# A nanobody against the helices of an antibiotic biosynthesis monooxygenase

An arginine, able to donate hydrogen bonds at its tip and make nonpolar contacts along its stem, marks a helical site on an antibiotic biosynthesis monooxygenase from Pseudomonadota. A 116-residue nanobody was varied against this site. Nothing was measured at the bench; all structures and outcomes were computed.

Target sequence: MQSQTLLMNVKDDFEADFVGGLPALMRETSSSPGARSVRAFRNAESANAILFVEEWESEAAFKTYIAWRTERGDMARLAQMLSKPAEITTWSTATQAVSGNARSP

Starting nanobody: EVQLVESGGGLVQAGGSLGLSCSASGLTSSSYILGWYRQAPGKQREFVARIFTGGSTNYADTVKGRFTISRDNAKNTVYLQMNSLKPEDTAVYYCSSFSLTSPEYWGQGTLVTVSS

Co-folded model of the target and the binder:
């Protein structure tokens, strides 16, 4: 299991169209072989900064997905909407998940 | 299937005006950006103007104040009003559609010739 974060700083004029396109974009991501989850968040202080948090079965699956987007031209289109290059970082699990305590009636 | 069809090109004298239109059909995205690009002989295609889903606009510096882009969402049509035309504006003008989730689509182009 590998986690990736993708930080995208969207140009002001493109922000609404970028966010409007996210549901379809994320459906494609989640349908890719080896994708486990994809979530997107706005930065609380800069609405144009969008963080994707993704979980993949392996880094190889993630790289295959990125190659597919690149071959299709998606990365070039994305670059036109961003004020600077997307920041992609790979993470490994630092500790196991910690469950909250639920109290049943 | 997506089709973009430009019209309105022609010959015009310098200082004159010309309006271009582009009919878009088959676009299924709820959020897409429409634009105009141009290509002069021997040059790379260059950006002219774009209009965002919400109606805001961008222009190349070389056309600001002279060109106006607009859209009619009910007709799926984008327009380019070109005023104060110069010989340097001579080019084939292309309509395009852009969204995060689909390939860019391009029209076949319409020739604008500005004579001195």
């Amino acid at each position: 299991m590998q986690s990736q974060t993708l930080l995208m700083n969207v140009k002001d004029d493109f922000e609404a169209d970028f966010v409007g396109g996210l549901p379809a974009l994320m459906r494609e991501t989640s349908s890719s072989p080896g994708a486990r989850s994809v979530r997107a968040f706005r930065n609380a202080e800069s609405a144009n900064a969008i963080l994707f948090v993704e979980e993949w079965e392996s880094e190889a699956a993630f790289k295959t997905y990125i190659a597919w987007r690149t071959e299709r031209g998606d990365m070039a289109r994305l670059a036109q909407m961003l004020s600077k290059p997307a920041e992609i970082t790979t993470w490994s699990t630092a500790t196991q998940a910690v469950s909250g305590n639920a109290r049943s009636p | 299937e997506v089709q973009l069809v430009e019209s309105g090109g022609g010959l015009v004298q310098a200082g004159g005006s010309l309006g271009l239109s582009c009919s878009a059909s088959g676009l299924t995205s709820s959020s897409y950006i429409l634009g105009w690009y141009r290509q002069a002989p021997g040059k790379q295609r260059e950006f002219v103007a774009r209009i965002f889903t919400g109606g805001s606009t961008n222009y190349a510096d070389t056309v600001k104040g002279r060109f106006t882009i607009s859209r009619d969402n009910a007709k799926n049509t984008v327009y380019l009003q070109m005023n104060s035309l110069k010989p340097e504006d001579t080019a084939v003008y292309y309509c395009s559609s852009f969204s995060l989730t689909s390939p860019e689509y391009w029209g076949q182009g319409t020739l604008v010739t500005v004579s001195s």

Numbering is sequential along each chain and follows no antibody scheme. At the start, the binder's CDR3 loop met that arginine, Arg77, and the target's Phe18, Leu25 and Met81, while CDR1 and CDR2 faced the target's Asp13, Phe14 and Asp17.

## Round 1: F98L, S102E, E104Q

Binder Phe98 rested on target Arg77, Gln80 and Met81, the Ser102 backbone hydrogen-bonded to Arg77, and Glu104 grazed Arg77 and Gln80. Together, the mutations improved predicted affinity and were carried forward.

Leu98 and Glu102 kept the old contacts, while Gln104 lay against Arg77 and hydrogen-bonded to Gln80. Binder Leu100 exchanged target Met81 for Leu22 and gained a backbone bond to Arg77. The added hydrogen bonds may explain the gain, though no single mutation can be credited.

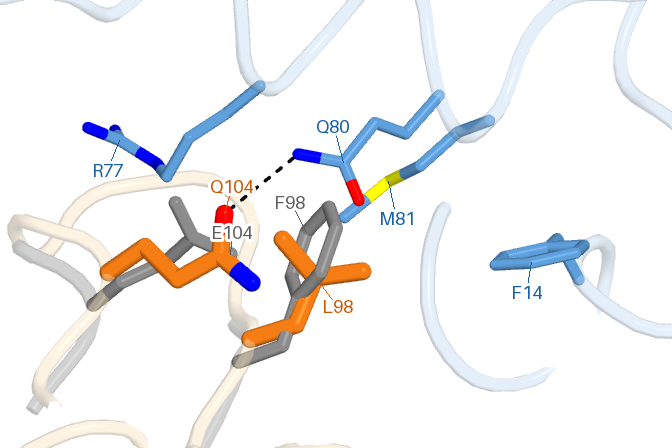
F98L and E104Q, with old side chains in gray, new ones in orange, and target Phe14, Arg77, Gln80 and Met81 in blue. In every panel, a dashed line is a polar contact in that particular model; the text counts only contacts that most of the models share.

## Round 2: Y32L, N58S

Binder Tyr32 brushed target Asp17, and Asn58 hydrogen-bonded to target Asp13. If these mutations were made, the model indicated, binding would be severely compromised.

The variant could not be placed reliably. Serine may be too short to reach Asp13, although losing the tyrosine could also have unsettled CDR1.

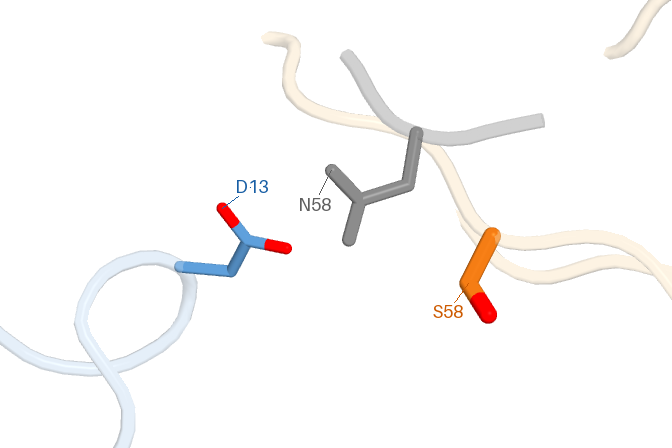
N58S beside target Asp13.

## Round 3: S31V, F52D, L100R

Binder Ser31 hydrogen-bonded to target Asp17, Phe52 covered target Asp13, Phe14 and Asp17, and Leu100 nestled among target Phe18, Gly21, Leu22 and Leu25. The predicted effect was much weaker binding.

No dependable complex emerged. Plausibly all three were costly: valine lacks a hydroxyl, aspartate would face acidic residues, and arginine would bring charge into a hydrophobic patch.

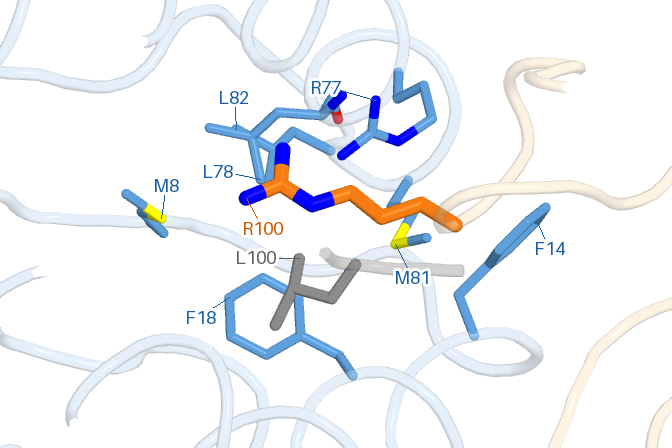
L100R, overlaid on the earlier pose, among target Phe14, Phe18, Leu78 and Met81.

## Round 4: Y32W, N58W, S99Y

Binder Tyr32 lay at the edge of target Asp17, Asn58 bonded to target Asp13, and the Ser99 backbone bonded to target Arg77. Engineered into the best design so far, these mutations greatly loosened modelled binding.

The binder's position became uncertain. Three enlarged aromatic side chains may have been more than the loops could accommodate.

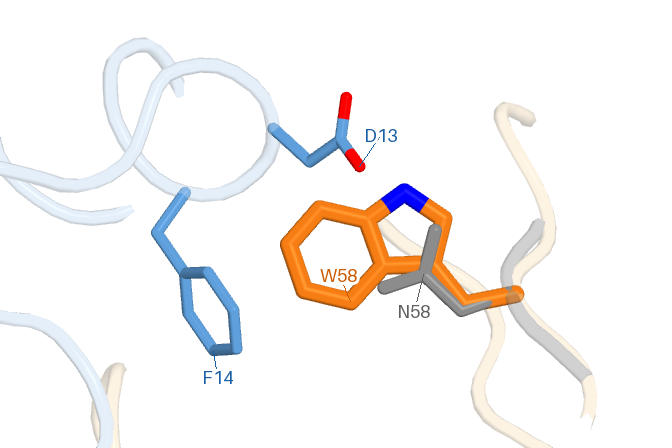
N58W, superimposed on the earlier pose, near target Asp13 and Phe14.

## Round 5: Y32M, L100M

Binder Tyr32 scarcely met target Asp17, whereas Leu100 occupied the hydrophobic patch and bonded through its backbone to target Arg77. For this variant, computed affinity held about steady, and the mutations were not kept.

Met32 stayed peripheral. Met100 covered the same patch and reached target Leu78 and Met81, but lacked the backbone bond. The binder shifted, moving its Arg50 from target Phe14 to the like-charged Arg77. Broader hydrophobic contact may have offset lost bonds and repulsion.

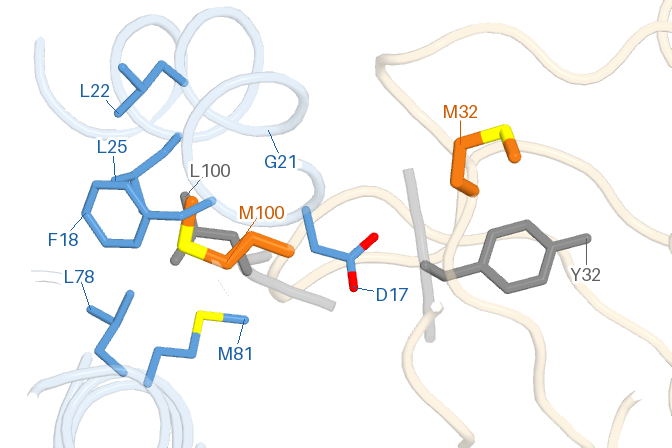
L100M and Y32M with target Asp17, Phe18, Leu25, Leu78 and Met81.

## Round 6: F52L, S99N

Binder Phe52 spanned target Asp13, Phe14 and Asp17, and Ser99 made a backbone bond to target Arg77. Relative to the best design so far, the variant sharply reduced predicted binding.

Asn99 kept the bond, but Leu52 no longer reached Asp17. Binder Ser56 met Asp13, and Leu100 traded target Leu22 for Met81. A flat ring may cover this surface better than leucine, but such modest changes do not fully explain the loss.

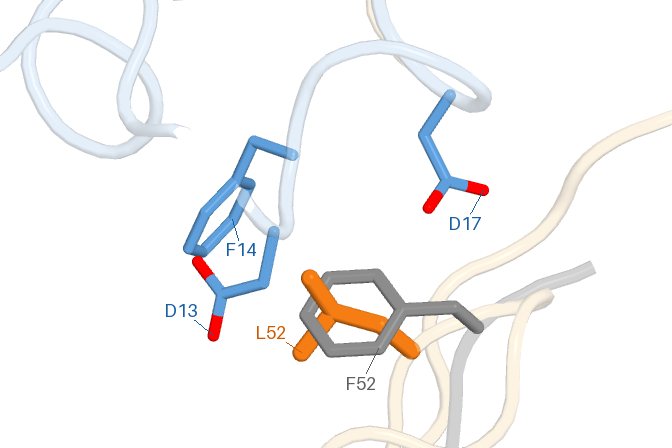
F52L against target Asp13, Phe14 and Asp17.

## Round 7: S30N, S99D, T101D

Binder Ser30 skimmed target Gly20, Ser99 bonded to target Arg77, and Thr101 leaned on target Ala24 and Leu25. These mutations greatly weakened predicted affinity.

No trustworthy arrangement was found. Despite the nearby arginine, carboxylates on either side of binder Leu100 were perhaps too costly to strip of water.

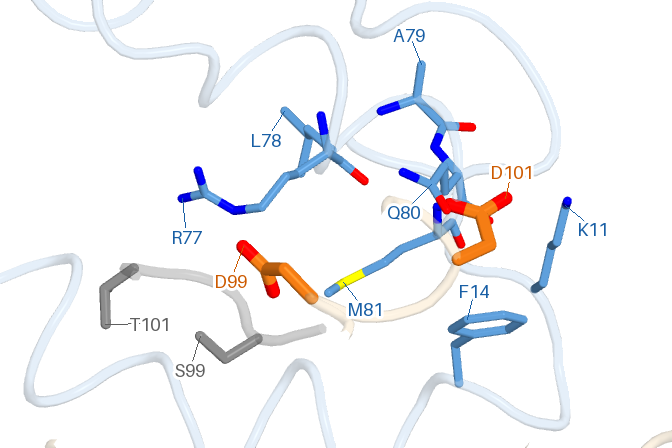
T101D and S99D, laid onto the earlier pose, with target Phe14, Arg77, Gln80 and Met81.

## Round 8: S31R, L98Y, Q104N

Binder Ser31 hydrogen-bonded to target Asp17, Leu98 contacted target Arg77, Gln80 and Met81, and Gln104 bonded to Gln80. With these mutations, binding would be expected to suffer.

Arg31 formed a salt bridge with Asp17, and Tyr98 added contact with target Phe14 and a bond to the Arg77 backbone. The shorter Asn104, however, lost Gln80. That loss, or the cost of fitting larger side chains, may have outweighed the additions.

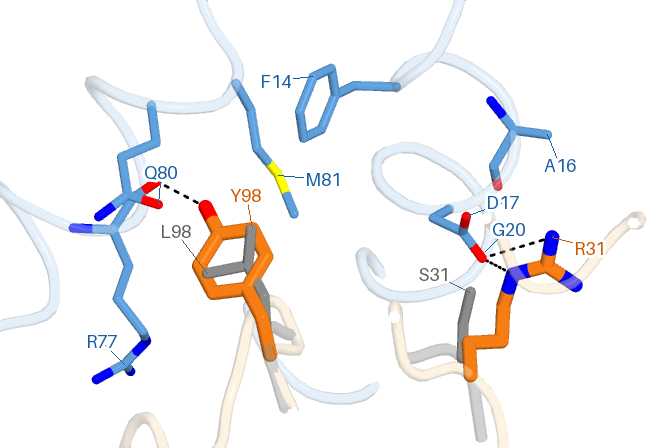
L98Y and S31R with target Phe14, Asp17, Arg77, Gln80 and Met81.

## Round 9: S29V, L34M

Neither Ser29 nor Leu34, both in the binder's CDR1, touched the target consistently. The computed effect was stronger binding, and both mutations joined those of round 1 in the best design so far.

Val29 and Met34 made no lasting contact either. Binder Thr53 settled against target Asp17, while Ser31 lost a hydrogen bond to it. The contacts do not explain the gain, which may reflect a change in how the loop was supported.

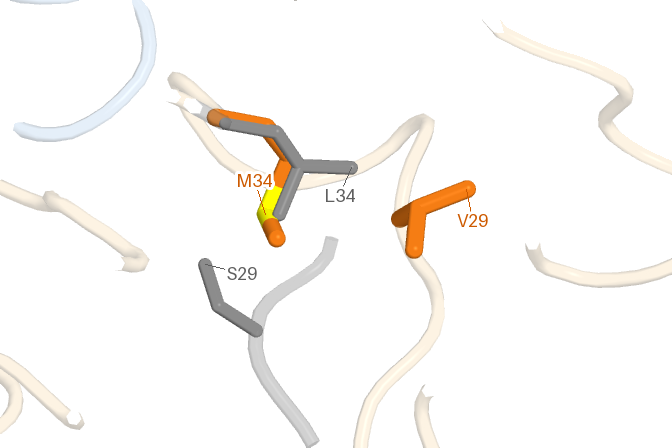
S29V and L34M, with the old binder laid onto the new pose and no target residue near enough to draw.

## Round 10: I33L, R50Y, F52R

Binder Ile33, Arg50 and Phe52 gathered around target Phe14, with Ile33 and Phe52 also meeting target Asp17. Introduced together, the mutations loosened predicted binding drastically.

The model settled on no clear placement. Reshaping the whole cradle for Phe14 probably cost more than an arginine could recover from the nearby aspartates.

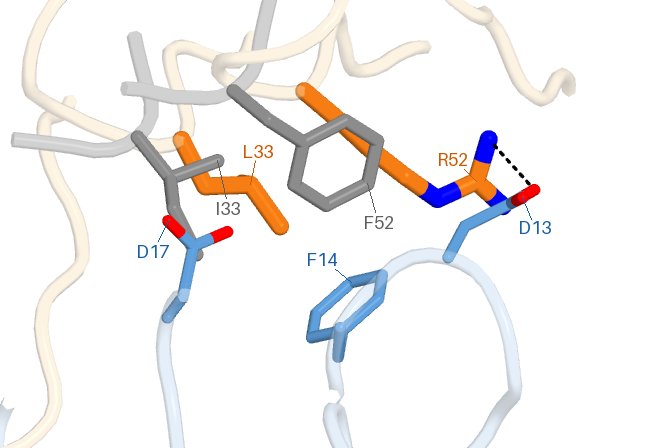
F52R and I33L near target Asp13, Phe14 and Asp17.

## Round 11: R50V, L98I

Binder Arg50 lay against target Phe14, and Leu98 against target Arg77, Gln80 and Met81. For this variant, modelled affinity declined steeply.

Val50 had no persistent partner, and Ile98 only grazed Gln80 and Met81. Target Asp17 also lost its contact with binder Phe52 and its bond to the Thr53 backbone. Both replacements branch close to the main chain and apparently lacked the necessary reach.

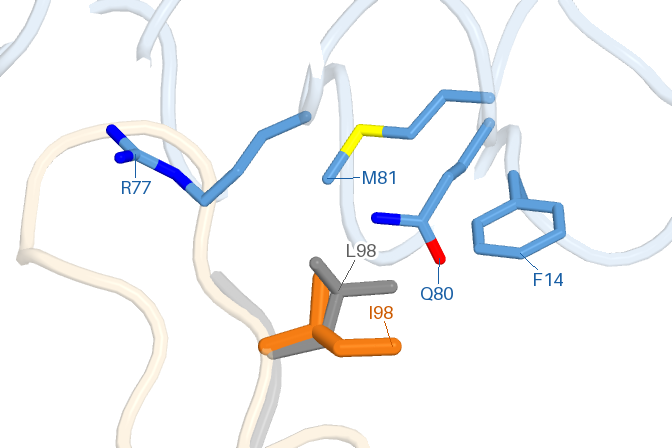
L98I with target Phe14, Arg77, Gln80 and Met81.

## Round 12: T53L, L98Y, Q104R

Binder Thr53 held target Asp17 through backbone and side chain, while Leu98 and Gln104 both met target Arg77 and Gln80. Compared with the best design so far, the variant greatly reduced expected binding.

Its pose was unresolved. Leucine cannot replace threonine's hydroxyl bond, and Arg104 might repel Arg77. Tyr98 had now appeared in two poorer variants, though never alone.

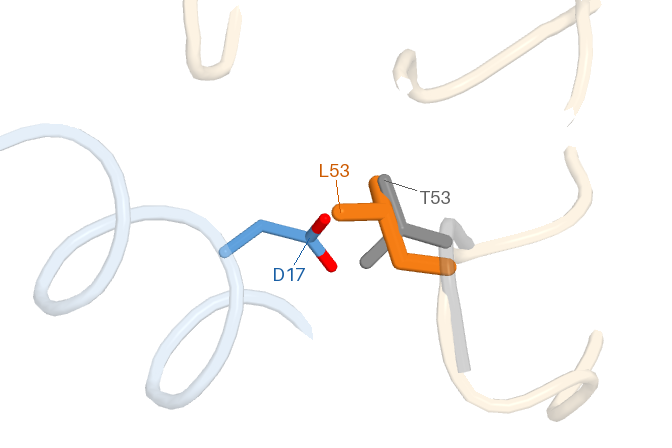
T53L, overlaid on the earlier pose, beside target Asp17.

## Round 13: L98P, L100F

Binder Leu98 sat on target Arg77, Gln80 and Met81, and Leu100 on target Phe18, Gly21, Leu22, Leu25 and Met81. The pair of mutations weakened computed affinity severely.

No convincing complex resulted. Proline may have distorted CDR3, and a rigid ring may not fit where leucine and flexible methionine did.

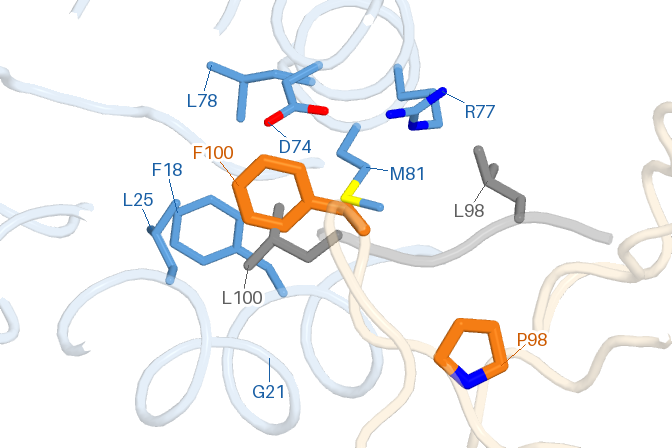
L100F and L98P with target Phe18, Leu25, Arg77 and Met81.

## Round 14: F52V, T101G

Binder Phe52 covered target Asp13, Phe14 and Asp17, and Thr101 touched target Ala24, Leu25 and Glu28. Were these mutations made, binding would be badly impaired, according to the prediction.

The binder found no well-defined seat. Both changes removed contact surface, and glycine may also have made CDR3 floppier.

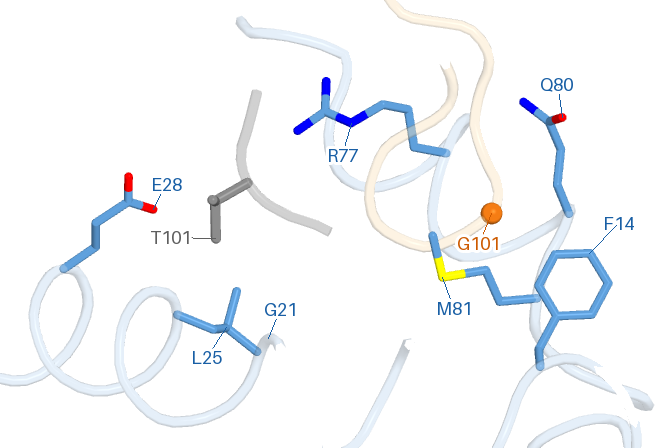
T101G, superimposed on the earlier pose, with target Gly21, Leu25, Glu28 and Arg77.

## Round 15: I33F, T53A, T101A

Binder Ile33 adjoined target Phe14 and Asp17, Thr53 bonded to Asp17, and Thr101 met the helix bearing target Leu25. The modelled effect was far weaker binding.

The geometry was too uncertain to assign contacts. Alanine at 53 removed a hydroxyl partner for Asp17, and phenylalanine may have crowded Phe14.

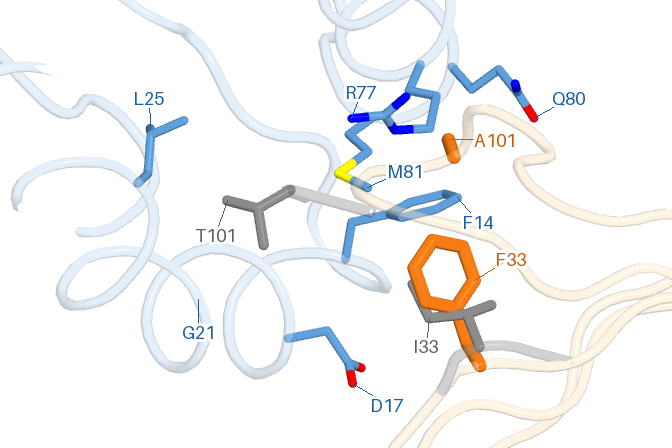
T101A and I33F, laid onto the earlier pose, with target Phe14, Asp17 and Leu25.

## Round 16: L98Q, L100Q, Q104Y

Binder Leu98 and Leu100 both touched target Met81, and Gln104 bonded to target Gln80. Built into the best design so far, the mutations greatly loosened computed binding.

No reliable binding mode appeared. Polar amides probably suited the leucines' nonpolar surroundings poorly, and tyrosine may not have reproduced the Gln80 bond.

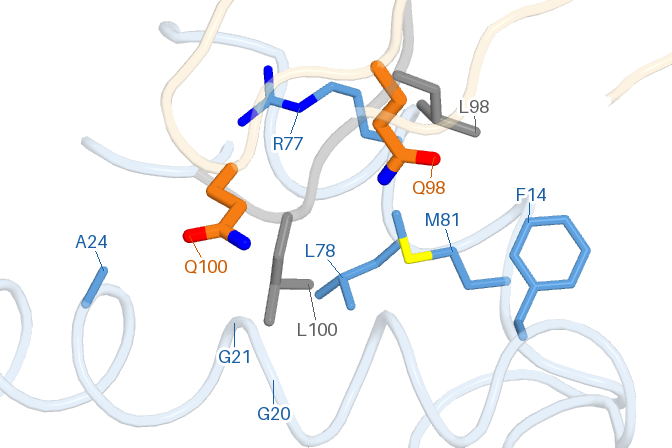
L100Q and L98Q, overlaid on the earlier pose, with target Gly21, Arg77, Leu78 and Met81.

## Round 17: I33T, P103D

Binder Ile33 pressed on target Phe14 and Asp17, while Pro103 lightly met target Arg77. For this variant, predicted affinity fell sharply.

Thr33 hydrogen-bonded to Asp17 but left Phe14, and Asp103 only brushed target Arg72 and Arg77. Binder Leu98 gained Phe14, while Leu100 lost target Leu22. The new bond seemingly could not repay the loss of nonpolar contact, of proline's rigidity, or of both.

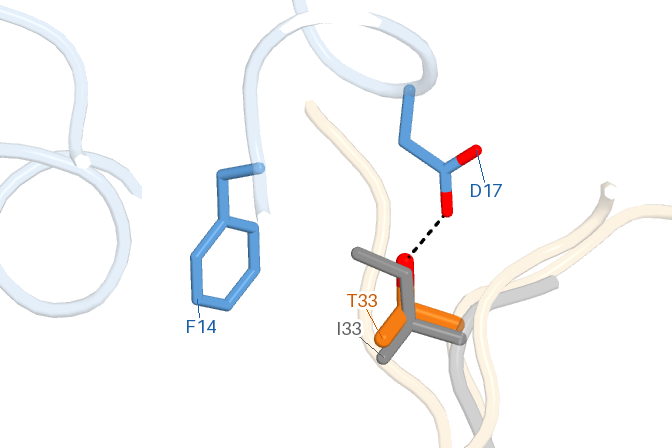
I33T beside target Phe14 and Asp17.

## The resulting design

The best design overall came from round 9 and carried S29V, L34M, F98L, S102E and E104Q. It was predicted to bind far better than the starting nanobody, with moderate confidence in the modelled interface.

Final nanobody: EVQLVESGGGLVQAGGSLGLSCSASGLTVSSYIMGWYRQAPGKQREFVARIFTGGSTNYADTVKGRFTISRDNAKNTVYLQMNSLKPEDTAVYYCSSLSLTEPQYWGQGTLVTVSS

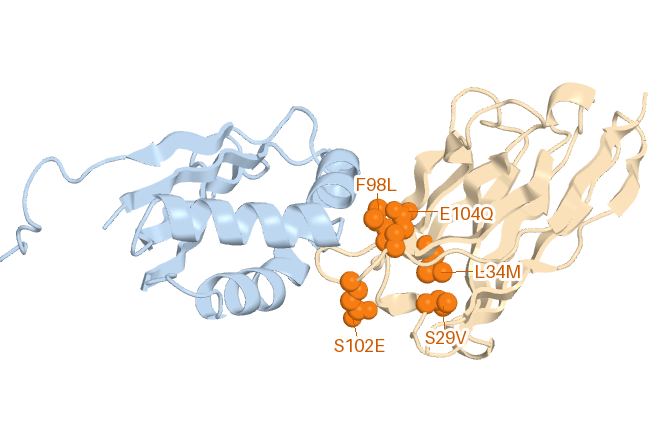
The final complex, with the target pale blue, the binder pale orange and side chains that differ from the start as orange spheres.

## What this target wants from a binder

Around target Asp13, Phe14 and Asp17, the predictions favored close packing edged by neutral hydrogen-bond donors. Binder Ile33, the aromatic Phe52 and the long Arg50 cradled Phe14, while Thr53 bonded to Asp17 and Asn58 to Asp13. Val29 and Met34 were favored as a pair, apparently acting indirectly.

In CDR3, the predictions favored aliphatic side chains: Leu98 against target Arg77, Gln80 and Met81, and Leu100 in the patch around target Phe18 and Leu25, where methionine also seemed tolerable. Binder Thr101 covered the rim of that patch. The backbones of binder residues 99, 100 and 102 held Arg77, and Gln104 supplied an amide long enough to reach Gln80.

Because mutations always came in groups, the cautions are inferences. The predictions argued against charged or polar replacements for the CDR3 leucines, acids flanking position 100, smaller side chains around target Phe14, and loss of the donors at 53 and 58. They favored preserving shape and existing hydrogen bonds over adding charges merely because an opposite charge lay nearby.